Biochemist: The target is an RNA helicase from green plants, with this sequence: MLEFRRSLPAYKERDALLKAIAENQVVVVSGETGCGKTTQLPQYILESEIEAARGATCSIICTQPRKISAISVSERVAAERGENPGESVGYKVRLEGIKGRDTRLLFCTTGILLRRLLVDRDLNGVSHVIVDEIHERGMNEDFLLIVLKDLLPRRPDLRLILMSATLNAELFSNYFSGAPTFHIPVSL

The starting binder is: DDDDDDDDDDDDPAELLRLFVEYFGQFLESRRRNGGADSKEFKERMSSFMRVFRRIMEELRRQ

In silico complex, binder last:
């Protein structure tokens, strides 16, 4: 479990990724499928916040464009942590979800977060938002980025991480005022 | 094969349009309440909303 996580390309970049997120409100992360960004970066953030004694205020939402991805990634992450879904890691999709009072990492579909933002406009209590698969340019994801751009000035403590499977992260960096881009290479 | 029962979180463009109208209304109300934004920033935000709106309307036309 821990050995497998440390074998992923994302692990070599762990400290640099966490530093970039700490120093910038918005970061764009790119890396090919299988580099570990989707399963590992949310865990690195959670673990780092716990280590810094901010675990009680850590709340991470990671959006997936598809229901099956939100469910499967949450199950994978829970298993990597030696847990069942609904403990520290959960998911929420339309019509179903598993989360508990101690859930700090929530995988959900993009539409779930969009609907939440209509009633919880400031996203109170959330410390990090990760938008995965932004290279697909889905309607929900493009819409979510518009909504989040309006939110960020009201929430200077909120961190936004955009994740892409392609190197073409420049569009999203430009949209967020030149947000730094970080690429996870597949080989050392 | 069968109809796709595994819709990825309800990509129904009619529902997405309803969400868009609600959020866009909130955006306009916020701008009115807080005074005028920089006209360049306002134009850029409006352009972004209109791109999403056009995509939603295009998808509705395909249905």
């Amino acid at each position: 479990m821990l050995e497998f996580r440390r074998s992923l390309p994302a692990y070599k970049e762990r400290d640099a990724l966490l530093k970039a997120i700490a120093e910038n409100q918005v970061v764009v992360v790119s890396g090919e499928t299988g580099c570990g960004k989707t399963t590992q970066l949310p865990q690195y953030i959670l673990e780092s916040e716990i280590e810094a004694a901010r675990g009680a205020t850590c709340s991470i939402i990671c959006t997936q464009p598809r229901k099956i991805s939100a469910i499967s990634v949450s199950e994978r992450v829970a298993a990597e942590r030696g847990e069942n879904p609904g403990e520290s890691v959960g998911y929420k999709v339309r019509l179903e979800g598993i989360k508990g009072r101690d859930t700090r990492l929530l995988f959900c579909t993009t539409g779930i977060l969009l609907r939440r933002l209509l009633v919880d406009r400031d996203l109170n209590g959330v410390s990090h938002v990760i938008v995965d698969e932004i290279h697909e340019r889905g309607m929900n994801e493009d819409f979510l980025l518009i909504v989040l751009k309006d939110l960020l000035p009201r929430r200077p403590d909120l961190r936004l991480i955009l994740m892409s499977a392609t190197l073409n992260a420049e569009l999203f960096s430009n949209y967020f005022s030149g947000a730094p881009t970080f690429h996870i290479p597949v080989s050392l | 094969d069968d109809d796709d029962d595994d819709d990825d979180d309800d990509d129904d463009p009619a529902e997405l349009l309803r969400l868009f109208v609600e959020y866009f209304g909130q955006f306009l109300e916020s701008r009115r309440r807080n005074g005028g934004a920089d006209s360049k920033e306002f134009k850029e935000r409006m352009s972004s909303f209109m791109r999403v709106f056009r995509r939603i309307m295009e998808e509705l036309r395909r249905q």

Structural biologist: Every structure and binding outcome here is computed, not measured.

Biochemist: What do the binder mutations E15->Y and E22->M do in the first round?

Structural biologist: E15 forms a salt bridge with target R115, and E22 grazes target L118. The modelled interface holds level, so the starting design stays. Y15 hydrogen-bonds to and rests against R115, while M22 meets L118, perhaps offsetting the lost charge pair.

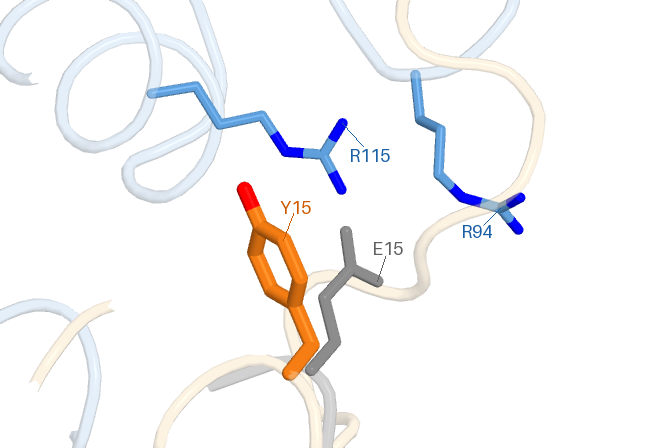
E15->Y near target R94 and R115, with the old side chain gray, the new one orange and target residues blue. Throughout, dashed lines are the polar contacts of just the one model drawn; the description keeps to bonds found in a majority of the models.

Biochemist: What about E15->N, F20->I and R45->E?

Structural biologist: E15 pairs with target R115, F20 lies against target F143, and R45 contacts target I146 and K149 while bridging to D150. Predicted binding is about the same, and nothing is kept. I20 still reaches F143, but N15 has no stable partner and E45 faces the like-charged D150. The contacts don't explain why this costs so little.

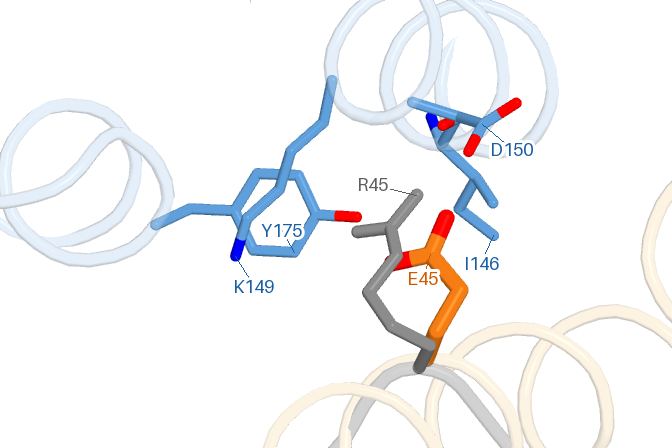
R45->E beside target I146, K149 and D150.

Biochemist: And Y23->S alone?

Structural biologist: Y23 sits against target L118, F143 and V147 and hydrogen-bonds to D150. The variant comes out even in the prediction and is set aside. Serine hardly reaches V147 or D150, but the binder shifts and its D10 backbone bonds to target R115, possibly compensating.

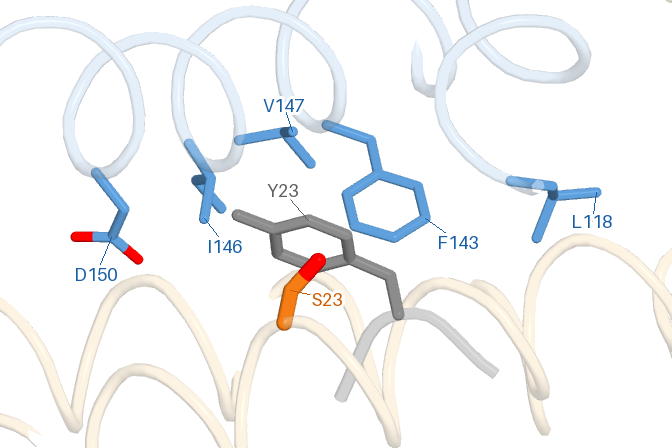
Y23->S among target L118, F143, V147 and D150.

Biochemist: How do F27->R, V52->S and I56->P fare?

Structural biologist: F27 brushes target D150, V52 contacts target D142, F143 and I146, and I56 skims target M139. The combination is computed to be unfavorable, leaving no reliable placement for the binder. Proline may disrupt its second helix, and serine removes nonpolar surface, but neither effect is isolated.

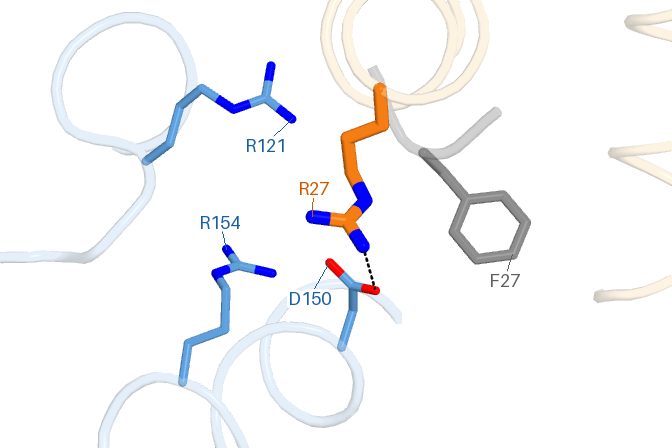
F27->R near target R121, D150 and R154.

Biochemist: What happens with E15->Q, L16->R and L19->K?

Structural biologist: E15 pairs with target R115, L16 covers target M139, N140 and F143, and L19 leans on target R115 and L118. These mutations are predicted to weaken binding, and the binder's position becomes uncertain. Positive charges probably suit neither the nonpolar patch nor nearby R115.

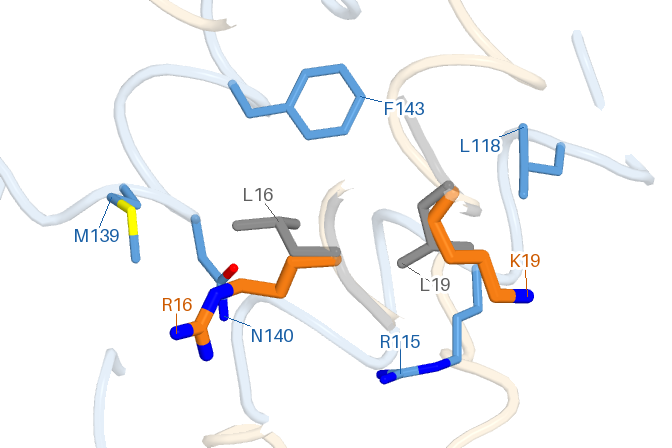
L16->R and L19->K with target R115, L118, M139 and F143.

Biochemist: And L19->F with F20->I?

Structural biologist: L19 touches target R115 and L118, and F20 touches target F143. The modelled interface is essentially no better or worse, so the start remains the running best. Those contacts survive, and F19 also reaches target L114. This stretch seems to tolerate some hydrophobic exchanges.

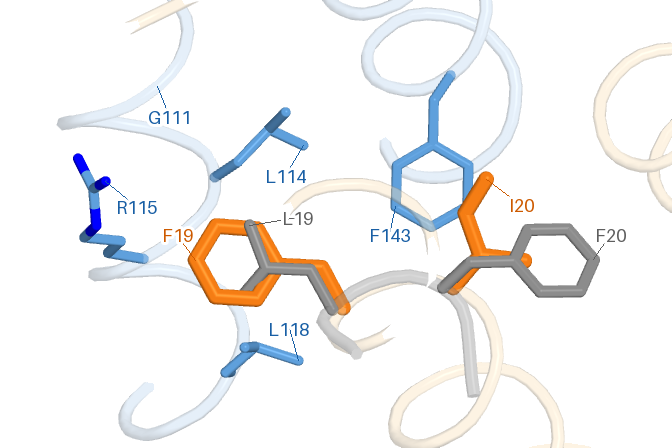
L19->F and F20->I with target L114, R115, L118 and F143.

Biochemist: What does S48->Y do?

Structural biologist: S48 rests on target I146. The prediction is roughly a tie, and serine stays. Tyrosine adds target Y175, but the binder shifts, bringing its R51 near target R137. That repulsion may cancel the gain.

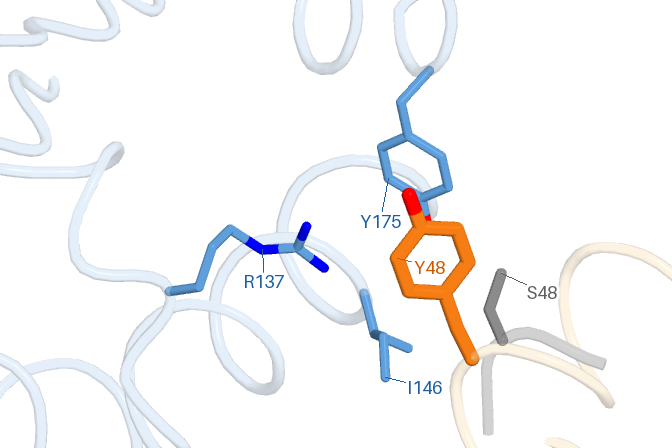
S48->Y near target R137, I146 and Y175.

Biochemist: And F20->M?

Structural biologist: F20's partner is target F143. The modelled interface improves, making this the running best. M20 still meets F143, and binder E44 gains a salt bridge to target K149, although binder V52 loses F143 and binder R18 approaches the like-charged target R115. Flexible methionine may settle more easily than a rigid ring or branched isoleucine.

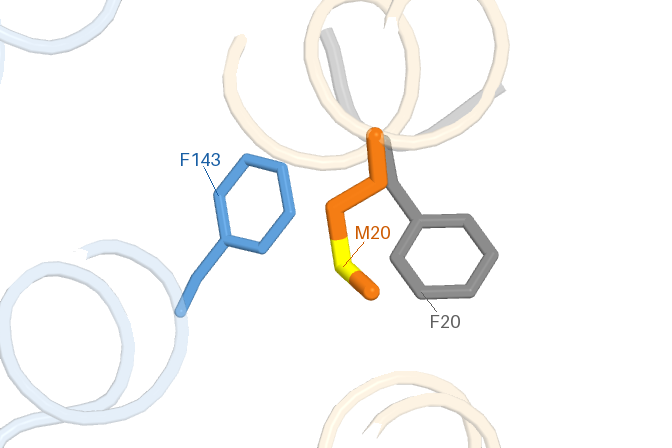
F20->M against target F143.

Biochemist: On that background, what about D8->W and Y23->N?

Structural biologist: D8 has no lasting contact, while Y23 spans target L118, F143, V147 and D150. The pair comes out behind in the prediction. W8 reaches target R94 and R115, but N23 retains only F143, and binder E44 loses its salt bridge. Losing the ring may matter more here than in the starting design, though W8 could contribute.

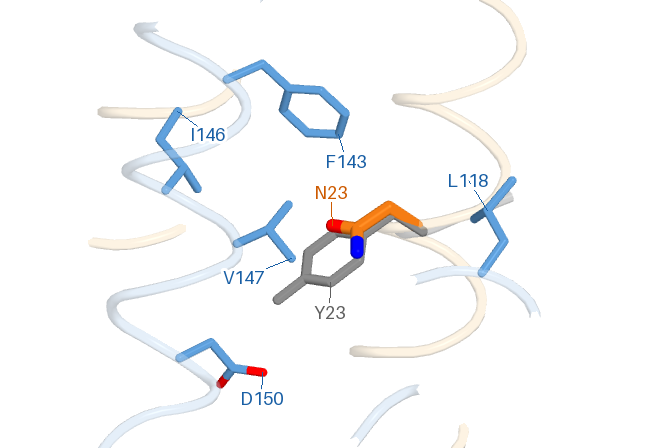
Y23->N among target L118, F143, V147 and D150.

Biochemist: What comes of D10->S and F49->D?

Structural biologist: D10 only grazes target P65 and N140, as F49 does target I146. The modelled interface deteriorates sharply, with no dependable bound arrangement. Aspartate at 49 may put charge where the binder's helices and the target need nonpolar surface, but the two mutations aren't separated.

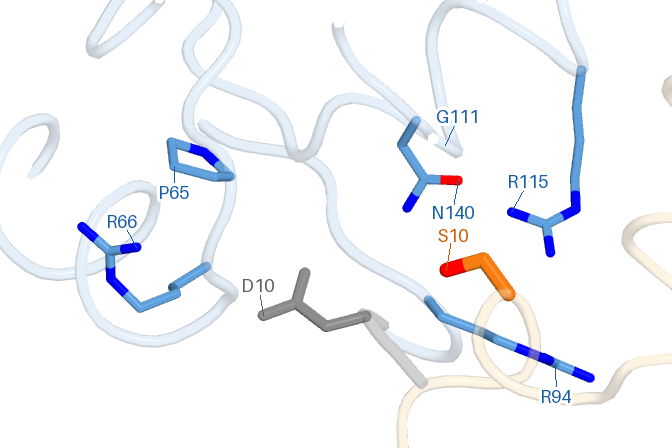
D10->S near target P65, R94 and N140.

Biochemist: And F27->A with E44->K?

Structural biologist: F27 lies against target D150, and E44 pairs with target K149. This is computed to be strongly unfavorable, and the binder cannot be placed with confidence. Plausibly, alanine removes packing while lysine turns attraction into repulsion.

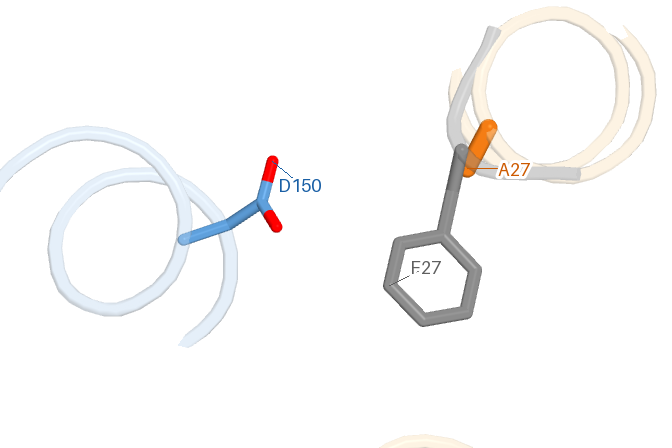
F27->A beside target D150.

Biochemist: How about L16->V, L19->F and S30->A?

Structural biologist: L16 contacts target M139, N140 and F143, L19 contacts target R115 and L118, and S30 just reaches target R121. The variant falls far behind in the prediction, with no trustworthy geometry. Since F19 is tolerated alongside I20, the shorter V16 is a suspect, although the background differs.

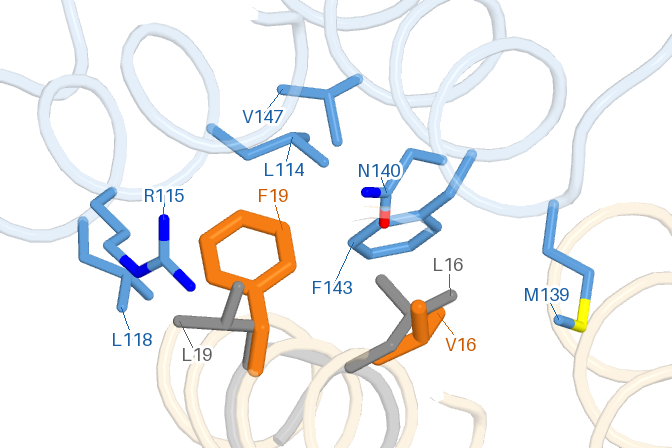
L16->V and L19->F with target R115, L118, M139 and F143.

Biochemist: What do D10->N and R45->I give?

Structural biologist: D10 skims target P65 and N140. R45 touches target I146 and bridges to D150, but sits beside the target's positive K149. The pair is predicted to strengthen binding greatly and becomes the running best. N10 has no stable contact, I45 rests against D150, binder R31 takes over the salt bridge, and binder S48 hydrogen-bonds to target Y175. An uncharged residue at 45 may avoid both arginine's repulsion from K149 and glutamate's from D150, though N10 may share the credit.

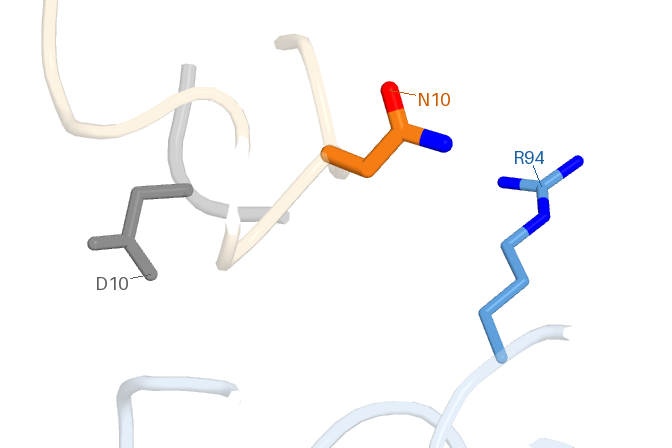
D10->N near target R94.

Biochemist: And Y23->V?

Structural biologist: Y23 now contacts target F143 and V147 and hydrogen-bonds to D150. The modelled interface deteriorates badly. Valine touches target L118 and F143 but misses V147 and D150. This background apparently needs tyrosine's reach and hydroxyl, whereas the starting design can shift to accommodate serine.

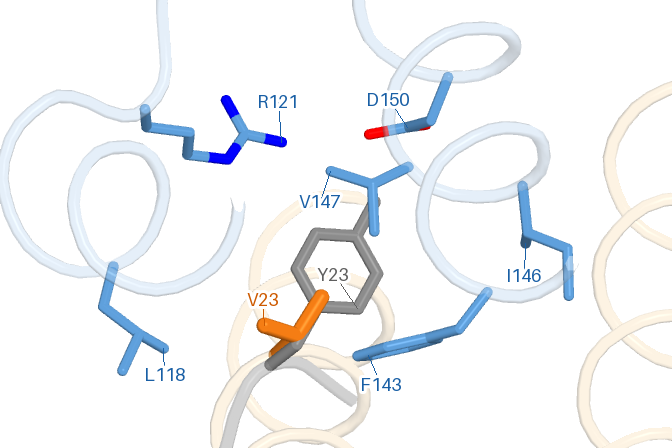
Y23->V among target L118, F143, V147 and D150.

Biochemist: What about D9->L, M46->R and V52->L?

Structural biologist: D9 brushes target N140, M46 has no regular target partner, and V52 touches target D142 and I146. The trio comes out ahead in the prediction and is carried forward. L9 meets target G111, R46 stays unengaged, and L52 adds target M139 and F143. Binder N10 also gains a hydrogen bond to target N140. Leucine probably fills the patch better than valine, but its share isn't isolated.

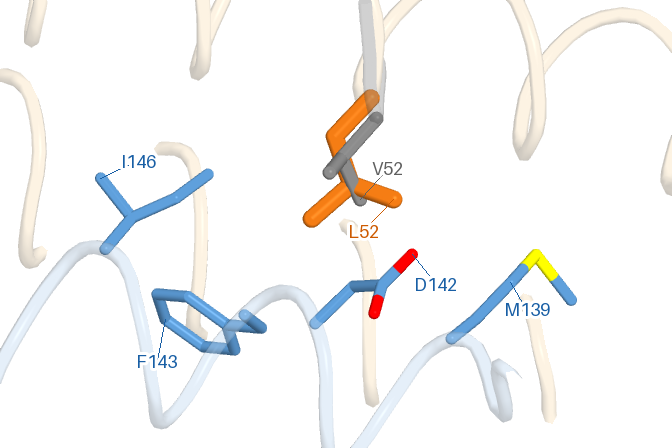
V52->L with target M139, D142, F143 and I146.

Biochemist: And D11->F?

Structural biologist: D11, in a loop, makes no consistent target contact. The mutation is computed to be unfavorable and is dropped. F11 reaches target G111, L114, R115 and N140, yet binder N10 loses its bond to N140, and binder E15 and L19 lose R115. The ring seems to displace interactions worth more than its own.

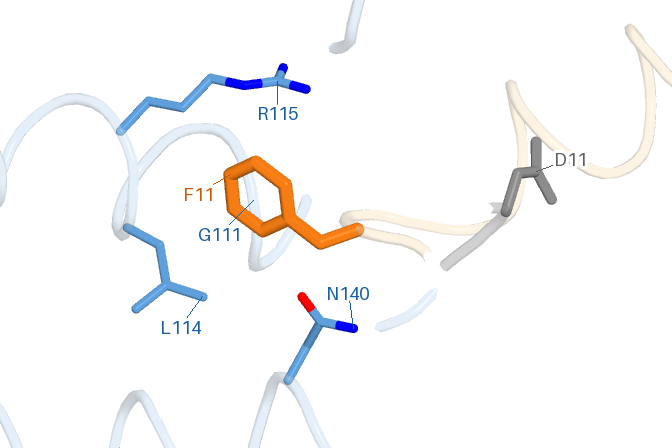
D11->F with target G111, L114, R115 and N140.

Biochemist: Which design is best overall?

Structural biologist: The one carrying D9->L, D10->N, F20->M, R45->I, M46->R and V52->L. It has a confidently modelled interface and comes out far ahead of the start in the prediction: DDDDDDDDLNDDPAELLRLMVEYFGQFLESRRRNGGADSKEFKEIRSSFMRLFRRIMEELRRQ

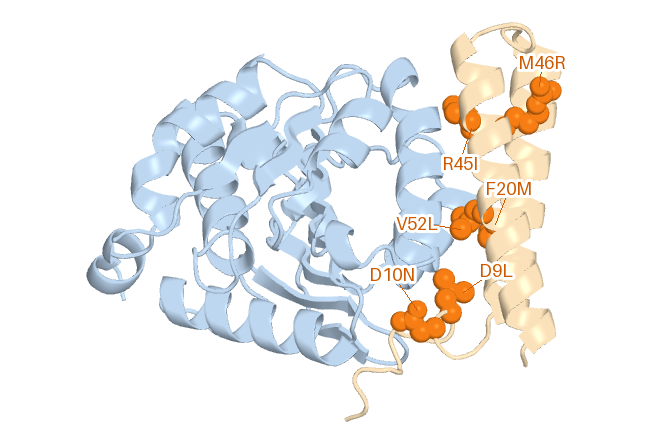
The final complex, with the target pale blue, the binder pale orange and side chains that differ from the start as orange spheres.

Biochemist: So what does this target want from a binder?

Structural biologist: The predictions favor two helices covering target L118, M139, F143, I146 and V147 with nonpolar side chains: binder L16, L19, a flexible M20, F49 and L52. Binder Y23 joins that patch to target D150 with its ring and hydroxyl, and F27 sits alongside.

At the rim, they favor complementary charges, pairing binder E15, R31, E44 and R55 with target R115, D150, K149 and D142, respectively, although the E15 pair appears replaceable in the starting design. Binder position 45, between opposite target charges, seems best left uncharged.

They argue against shrinking Y23 in the improved designs or putting a bulky ring at binder position 11. More tentatively, because these mutations come in groups, they disfavor charge at binder positions 16, 19 and 49, smaller side chains at 16, 27 and 52, lysine at 44, and proline within the second helix.